Side-chain swaps in a nanobody directed at CoiA

The target was the competence protein CoiA from Streptomyces, in a sequence that may represent only one domain. The site consisted mostly of loops, with contributions from helices and strands, and mixed charged, small polar and aromatic residues.

Target sequence: MPFTALHPDAGRLDATQLDLGCAMDWTQIHKSRPRAPLTCPECSWGVHAKVSRYGVRFFCHDPGRPPSCELSNESWEHHMLKLELAGAIRAAGWYAELEVPAKDGSWRADVMASSPDGAQRMAWEAQLSPITVEDIRARTARYRAEKIAVCWVSPHKKPPQWVGAVPGMRVRAPETEGVWVVDDGVAGFDYAAGGWTF

The binder was a nanobody (VHH) of 122 residues, with binding loops CDR1, CDR2 and CDR3.

Starting sequence: QVQLVESGGALVQPGGSLRLSCAASGFTVRSWPMRWYRQAPGKEREWVATIAHPRRSTAYEDSVKGRFTISRDDARNTVYLQMNSLKPEDTAVYYCAKRKGERAGGFFEFSWGQGTQVTVSS

A model of the two together, with the target as the first chain:
């Protein structure tokens, strides 16, 4: 269930922005007739605009999609953490882009933060699945080789072993509507006074 | 088990053409995005082209746009790279690739073929 889709005329759409990131209204693609010809940026399968029972806008793969699309199989917890991260980055005055692929297909960042001048980029990765310290260090180094900083984010109650070994933090959702809380880690988000503080 | 076998690499003169083939087994190319990469001597492997599942979306690295065309033949389970107007800087080992598994920590793993050598020299 991606937050992004490709439109043949408007290009990349972002369901987390009111104007879809391209001065387009949601009603042009949601329940429109004829149906908007949208595709998944990851697998190119057809997608359609949806709204969840909680009012969250996203894209859903059309029936019969190939099994290769990881975005289609993403958990709701992972999905919502990406949305919260994008909101926090934007509130800090930075650009946030969801589901950003490498040109060569070797990676896809959950959220890519960009400084207002475009000179700095930081990947924000929702790491819900287990990963060894060795593996996450290797992935951190691969991002840095492309001059992309990274912050790894875990929502788990028990701190993962990699907290403290790589740039990362542990967060928890509020019990009600409110602000996500950083429980562990160092948030060295030092981009312009708008960085996170702990 | 997934196997990818590249063929069609040769020595050609600048301005020449080649068609590379990637014979796939263990999966159906119709159902999966397929990619070509190349690696020149002393350089890192670089992406060249992608053909995506079913809308036949294609994408190309900037230096090959307009000269290279990726395609597939679903009946033969084969992916092609048509290379025209070849230049000395196109000299590399060319690999086809299929992503395997799920994304882990932002990154994907790939199944690779053994590669086919393309040499462009006068």
């Amino acid at each position: 269930m991606p937050f992004t889709a490709l439109h043949p005329d408007a290009g990349r759409l972002d369901a987390t922005q009111l104007d879809l990131g391209c001065a387009m209204d949601w009603t042009q693609i949601h329940k429109s007739r004829p149906r908007a010809p949208l595709t998944c940026p990851e697998c190119s399968w057809g997608v359609h605009a949806k709204v969840s029972r909680y009012g969250v806008r996203f894209f859903c793969h059309d029936p019969g999609r190939p099994p290769s699309c990881e975005l289609s199989n993403e958990s709701w917890e992972h999905h919502m953490l990406k949305l919260e991260l994008a909101g926090a980055i934007r509130a800090a005055g930075w650009y946030a882009e969801l589901e950003v692929p490498a040109k060569d297909g070797s990676w896809r960042a959950d959220v890519m933060a960009s400084s207002p001048d475009g000179a700095q980029r930081m990947a924000w990765e929702a790491q819900l699945s287990p990963i060894t310290v060795e593996d996450i260090r290797a992935r951190t180094a691969r991002y840095r080789a492309e001059k992309i900083a990274v912050c790894w984010v875990s929502p788990h109650k028990k701190p993962p072993q990699w907290v403290g070994a790589v740039p990362g933090m542990r967060v928890r959702a509020p019990e009600t509507e409110g602000v996500w809380v950083v429980d562990d880690g160092v948030a060295g988000f030092d981009y312009a006074a708008g960085g996170w503080t702990f | 088990q997934v196997q990818l076998v590249e063929s069609g690499g040769a020595l050609v003169q600048p301005g020449g053409s080649l068609r590379l083939s990637c014979a796939a087994s263990g999966f159906t190319v119709r159902s999966w995005p397929m990619r070509w990469y190349r690696q020149a001597p002393g350089k890192e492997r670089e992406w060249v082209a992608t053909i995506a599942h079913p809308r036949r979306s294609t994408a190309y690295e900037d230096s090959v746009k307009g000269r290279f065309t990726i395609s597939r033949d679903d009946a033969r389970n084969t992916v092609y790279l048509q290379m025209n107007s070849l230049k000395p800087e196109d000299t590399a080992v060319y690999y086809c690739a299929k992503r395997k598994g799920e994304r882990a920590g932002g990154f994907f793993e790939f199944s690779w073929g053994q590669g086919t050598q393309v040499t462009v020299s006068s």

All structures and binding outcomes described here were computed, and none was measured. Each trial made one swap in the working design, meaning the best design up to that point, and was judged against it.

The first trial made p.His53Ala in CDR2. The starting design had no reliable placement on the target, so His53 had no assignable contacts. In the model, the swap rendered the binder stickier toward the target, and it was carried forward. The binder now took up a defined position, although Ala53 only grazed target Cys43. The benefit probably came more from removing an ill-fitting histidine than from anything alanine added.

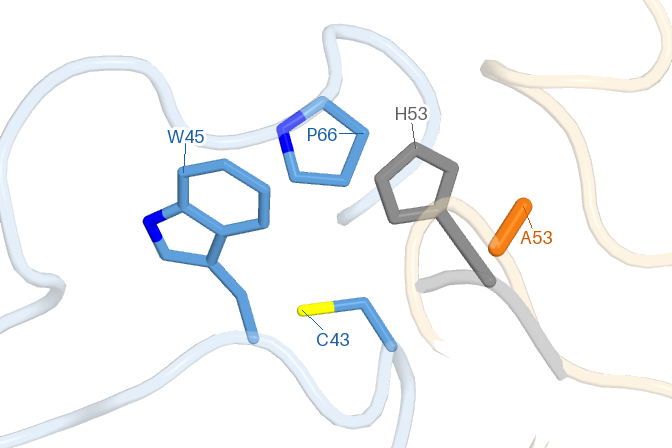
The p.His53Ala swap, with the old side chain in gray, the new one in orange and target Cys43, Trp45 and Pro66 in blue. In every panel, a dashed line is a polar contact in that particular model; a bond that most other predictions lack is treated as absent in the text.

The second trial made p.Phe108Leu in CDR3. Phe108 lay against target Ser106, Trp107 and Arg108 and shared a backbone hydrogen bond with the serine. It seemed from the prediction that the variant bound far less strongly than the working design, and it was set aside. No dependable binding geometry remained. Leucine is also hydrophobic, so the broad, flat ring may have been what this target loop required.

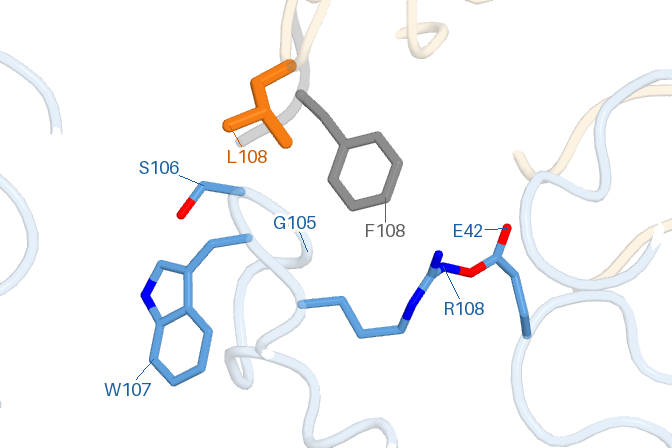
The p.Phe108Leu variant laid onto the earlier pose, beside target Glu42, Gly105, Ser106, Trp107 and Arg108.

The third trial made p.Ala104Asp in CDR3, where the alanine backbone was hydrogen-bonded to target Arg139. This swap was expected to weaken the complex greatly, and Ala104 stayed. The variant could not be placed with confidence. An aspartate near an arginine might suggest a salt bridge, but the existing contact used the main chain, and a larger, charged side chain may have disturbed its alignment.

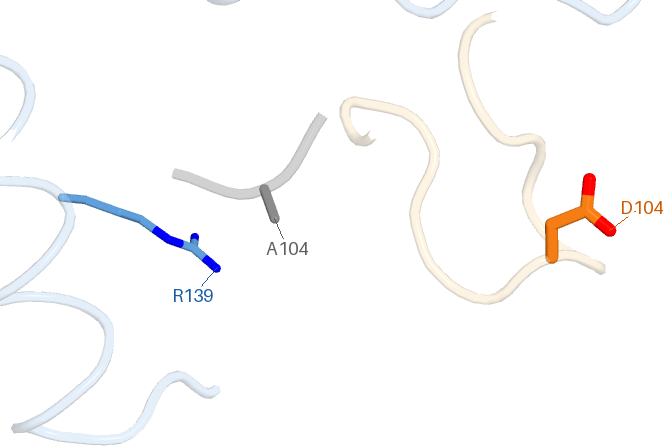
The p.Ala104Asp variant laid onto the earlier pose, beside target Arg139.

The fourth trial made p.Phe108Val, replacing the ring that rested along target Ser106, Trp107 and Arg108. Where this swap was made, predicted affinity fell steeply, and phenylalanine was retained. The binder again lacked a settled position. Valine is shorter than leucine and branches closer to the backbone, and the two results together suggested that a smaller aliphatic group could not replace the aromatic surface.

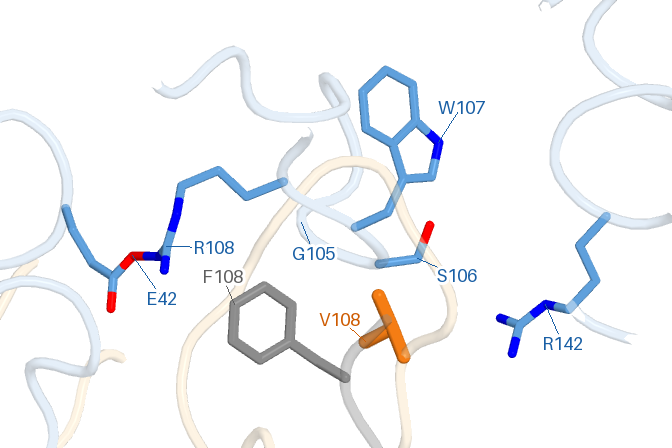
The p.Phe108Val variant laid onto the earlier pose, beside target Glu42, Gly105, Ser106, Trp107, Arg108 and Arg142.

The fifth trial made p.Gly106Arg in CDR3. The glycine formed a main-chain hydrogen bond with the backbone of target Arg108. As modelled, the swap rendered the binder far less sticky, and it was dropped. No trustworthy arrangement of the complex emerged. Glycine allows close approach and unusual backbone angles, either of which the loop may have needed here.

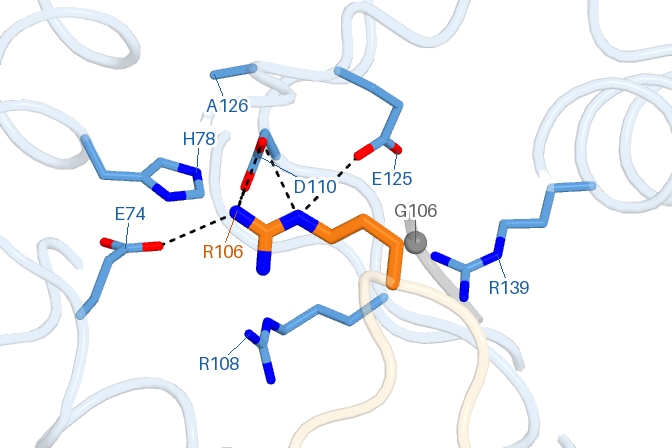
The p.Gly106Arg swap with target Glu74, His78, Arg108, Asp110, Glu125, Ala126 and Arg139.

The sixth trial made p.Ser31Lys in CDR1, where the serine backbone was hydrogen-bonded to target Ser68. The variant seemed, by computation, to bind about as strongly as the working design, which kept its serine. Lys31 merely brushed target Pro66 and Ser68, while binder Trp32 gained packing against target Pro67. The small loss and gain may have offset each other.

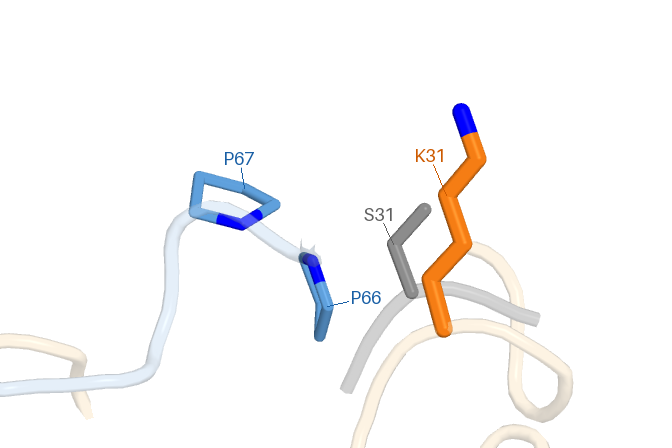
The p.Ser31Lys swap with target Pro66 and Pro67.

The seventh trial made p.Pro54Phe in CDR2, where proline rested against target Trp45. The swap was expected to strengthen the complex, and it joined Ala53 in the working design. Phe54 lay against target Leu6 and Pro8, while binder Trp32 lost its packing with target Ser68, as did binder Arg55 with target Thr39. A larger nonpolar surface may have helped, as may releasing the backbone from the constraint of the proline ring.

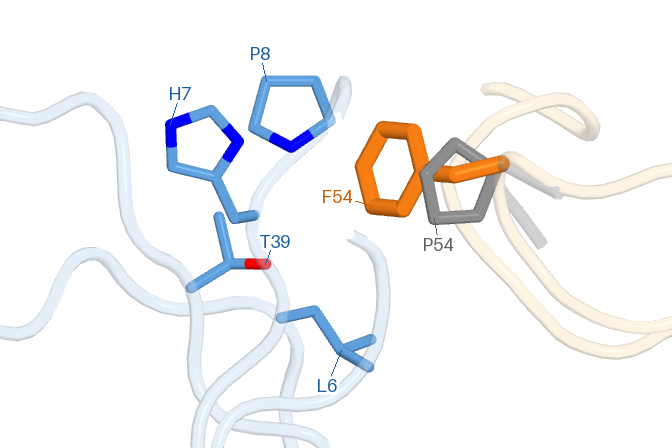
The p.Pro54Phe swap, with the old binder laid onto the new pose, beside target Leu6, His7, Pro8 and Thr39.

The eighth trial made p.Gly106Tyr. In the updated working design, this glycine had only glancing contact with target Asp135 and Arg139. Where tyrosine was introduced, computed affinity dropped sharply, and glycine stayed. The model found no convincing placement. Two chemically different large residues had now fared alike, suggesting a need for small size or backbone freedom even when direct contacts were sparse.

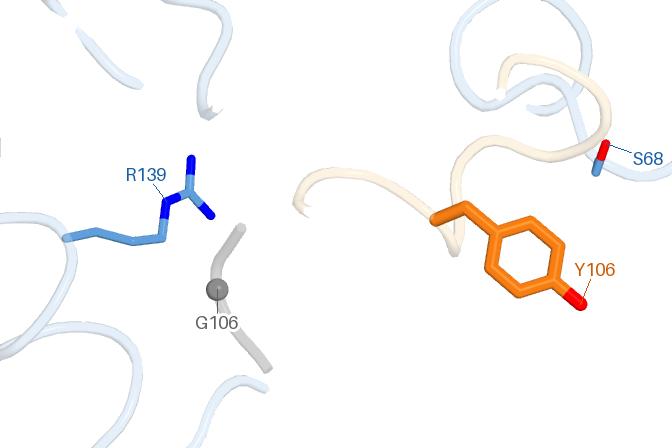
The p.Gly106Tyr variant laid onto the earlier pose, beside target Ser68 and Arg139.

The ninth trial made p.Phe110Asp in CDR3, where the ring covered target Gly105 and Ser106. In the prediction, the swap left the binder much less sticky, and it was not kept. The bound position became uncertain. Aspartate probably removed a flat packing surface, and its charge may have been unwelcome near target Asp104.

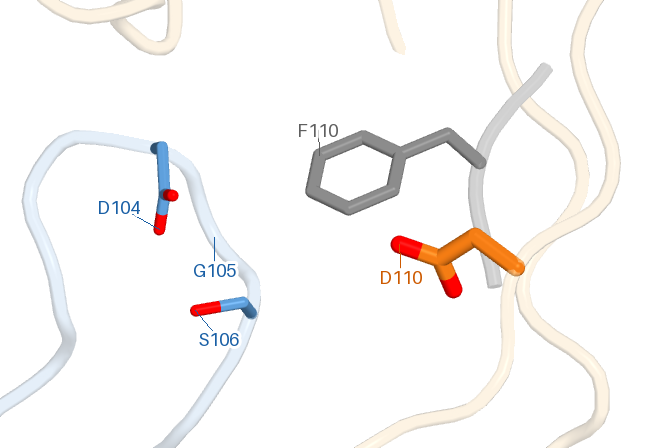
The p.Phe110Asp swap with target Asp104, Gly105 and Ser106.

The tenth trial made p.Trp32Tyr in CDR1. The tryptophan packed against target Glu42, Cys43 and Ser44 and was hydrogen-bonded to that serine. It seemed from the model that the variant bound more strongly than the working design, and it was adopted. Tyr32 only skimmed target Ser68, and binder Glu102 came near the similarly charged target Glu70, so these contacts did not explain the gain. The smaller ring may have let neighbouring loops settle differently: in this complex, binder Ala53 and Arg55 were hydrogen-bonded to target Ser44, and binder Phe54 lay against target Trp45 and Pro67.

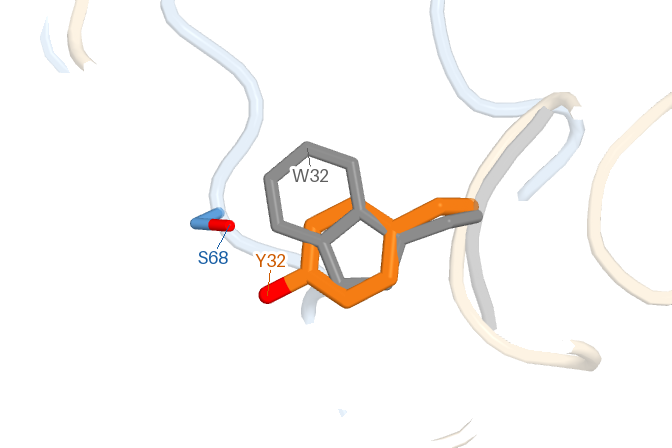
The p.Trp32Tyr swap, with the old binder laid onto the new pose, beside target Ser68.

The eleventh trial made p.Gly105Ala in CDR3. This binder glycine lightly contacted target Glu125, Gln127, Arg139 and Trp152. The swap was expected to weaken the complex severely, and it was discarded. With just one added methyl group, the binder could no longer be positioned reliably. Among these largely polar neighbours, the methyl may have taken up room without offering a compensating interaction.

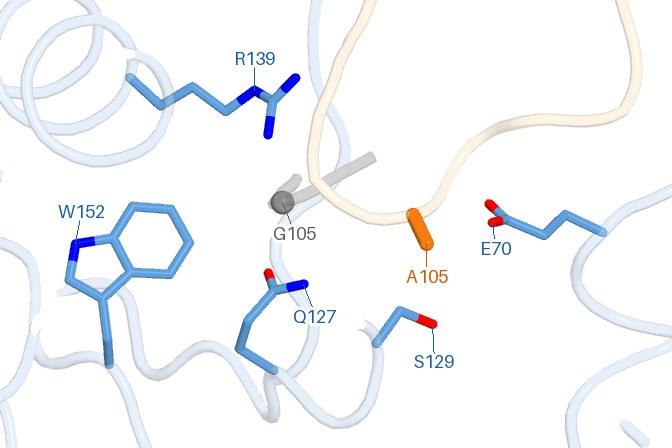
The p.Gly105Ala variant laid onto the earlier pose, beside target Glu70, Gln127, Ser129, Arg139 and Trp152.

The twelfth trial made p.Arg55Thr in CDR2, where arginine was hydrogen-bonded to the backbone of target Ser44. Where this swap was made, predicted affinity was roughly preserved, and the working design stood. Thr55 made only faint contact with target Thr39 and Ser44, while binder Tyr32 settled against target Ser68. The hydrogen bond was apparently either dispensable or balanced by the new packing.

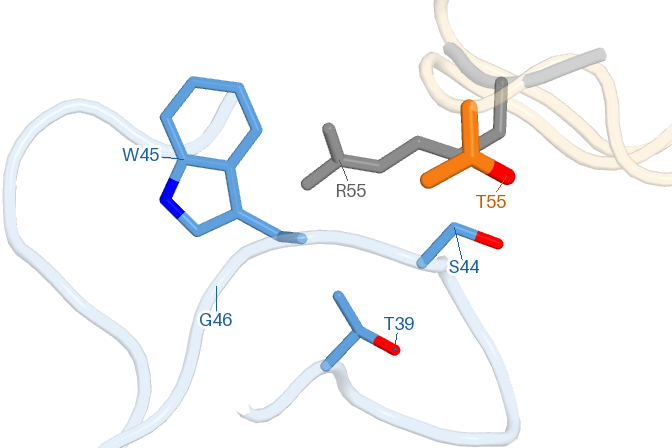
The p.Arg55Thr swap with target Thr39, Ser44, Trp45 and Gly46.

The thirteenth trial made p.Gly105Ser, at the glycine bordering target Glu125, Gln127, Arg139 and Trp152. In the model, the swap rendered the binder neither appreciably more nor less sticky, and glycine was retained. Ser105 formed a hydrogen bond with target Gln127 and packed against target Arg139 and Trp152. Serine is larger than alanine, so size alone could not account for their difference. Its hydroxyl plausibly repaid the cost of fitting in a side chain.

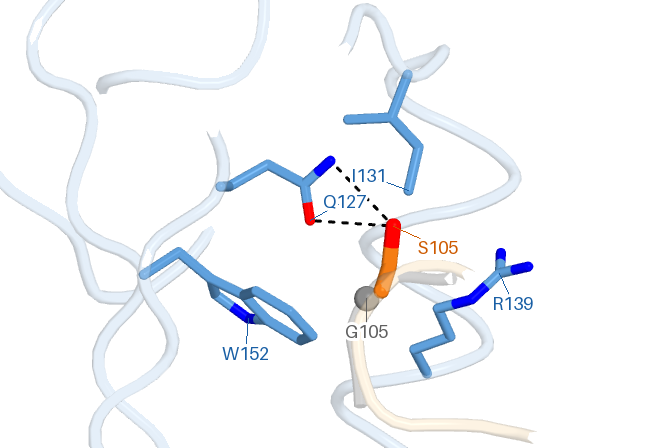
The p.Gly105Ser swap with target Gln127, Ile131, Arg139 and Trp152.

The fourteenth trial made p.Gly105Arg, replacing the same glycine with its same light contacts. The variant seemed, as computed, to bind far less strongly than the working design, and it was set aside. Arg105 formed a salt bridge with target Asp135, but the binder shifted. Its Ser31 backbone gained a hydrogen bond to target Ser44, and its Arg103 paired with target Glu70 while approaching the positive target Arg139. In CDR2, Ala53 and Arg55 lost their hydrogen bonds to target Ser44, and Phe54 left target Trp45. The long side chain probably could not fit the original position, and the new salt bridges apparently did not repay the displacement.

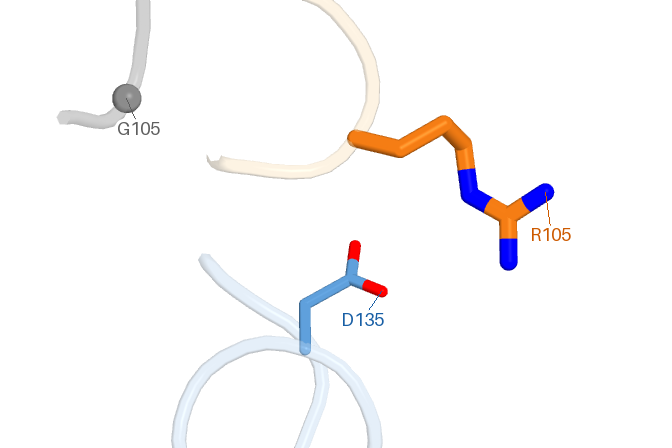
The p.Gly105Arg swap, with the old binder laid onto the new pose, beside target Asp135.

The fifteenth trial made p.Ala53Phe in CDR2, where the alanine backbone was hydrogen-bonded to target Ser44. This swap was expected to weaken the complex greatly, and alanine stayed. Phe53 packed against target Cys43, Trp45 and Pro66, binder Ser31 and Tyr32 gained contacts with target Ser68, and binder Phe54 met target Ser44. However, binder Arg55 lost its hydrogen bond to that residue, and binder Phe108 lost its packing with target Ser106. As with the original histidine, a ring here may have hindered the seating of the wider interface, despite the added local contact.

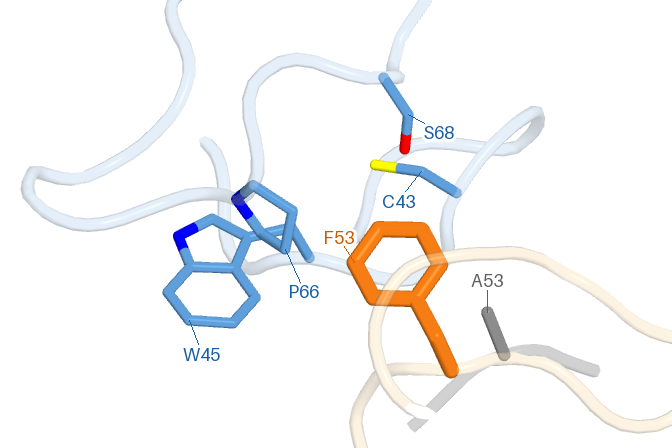
The p.Ala53Phe swap with target Cys43, Trp45, Pro66 and Ser68.

The best design overall was p.Trp32Tyr/p.His53Ala/p.Pro54Phe. It was predicted to bind far better than the starting design, although its interface was modelled with only moderate confidence.

Final sequence: QVQLVESGGALVQPGGSLRLSCAASGFTVRSYPMRWYRQAPGKEREWVATIAAFRRSTAYEDSVKGRFTISRDDARNTVYLQMNSLKPEDTAVYYCAKRKGERAGGFFEFSWGQGTQVTVSS

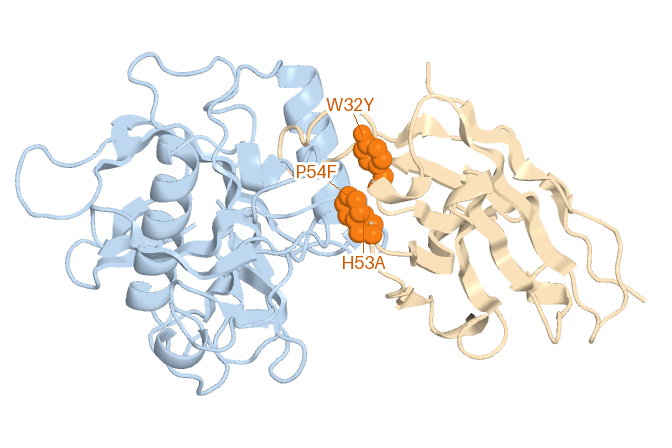
The whole final complex, with the target in pale blue, the binder in pale orange and the side chains that differ from the start as orange spheres.

In the final model, CDR3 carried most of the interface, partly through residues that were never varied. Binder Arg103 formed salt bridges with target Asp110 and Glu125, binder Arg99 paired with target Glu42, and binder Phe107 lay among target Trp107, Arg139, Arg142 and Tyr143. From the framework, Tyr37 and Trp47, also untested, met the target loop around Asp104.

Among the binder positions tested, the predictions favored phenylalanine at 108 and 110 against the target loop from Gly105 to Arg108. They favored alanine at 104 and glycine at 106, whose backbones bonded to target Arg139 and Arg108 respectively, with glycine or serine between them. In the other loops they favored a small residue at 53, phenylalanine over proline at 54 and tyrosine over tryptophan at 32, while 31 and 55 each tolerated the one alternative tried. The changes to avoid, by these predictions, were rings at 53, smaller aliphatic groups at 108, aspartate at 104 or 110, alanine or arginine at 105, and bulk at 106.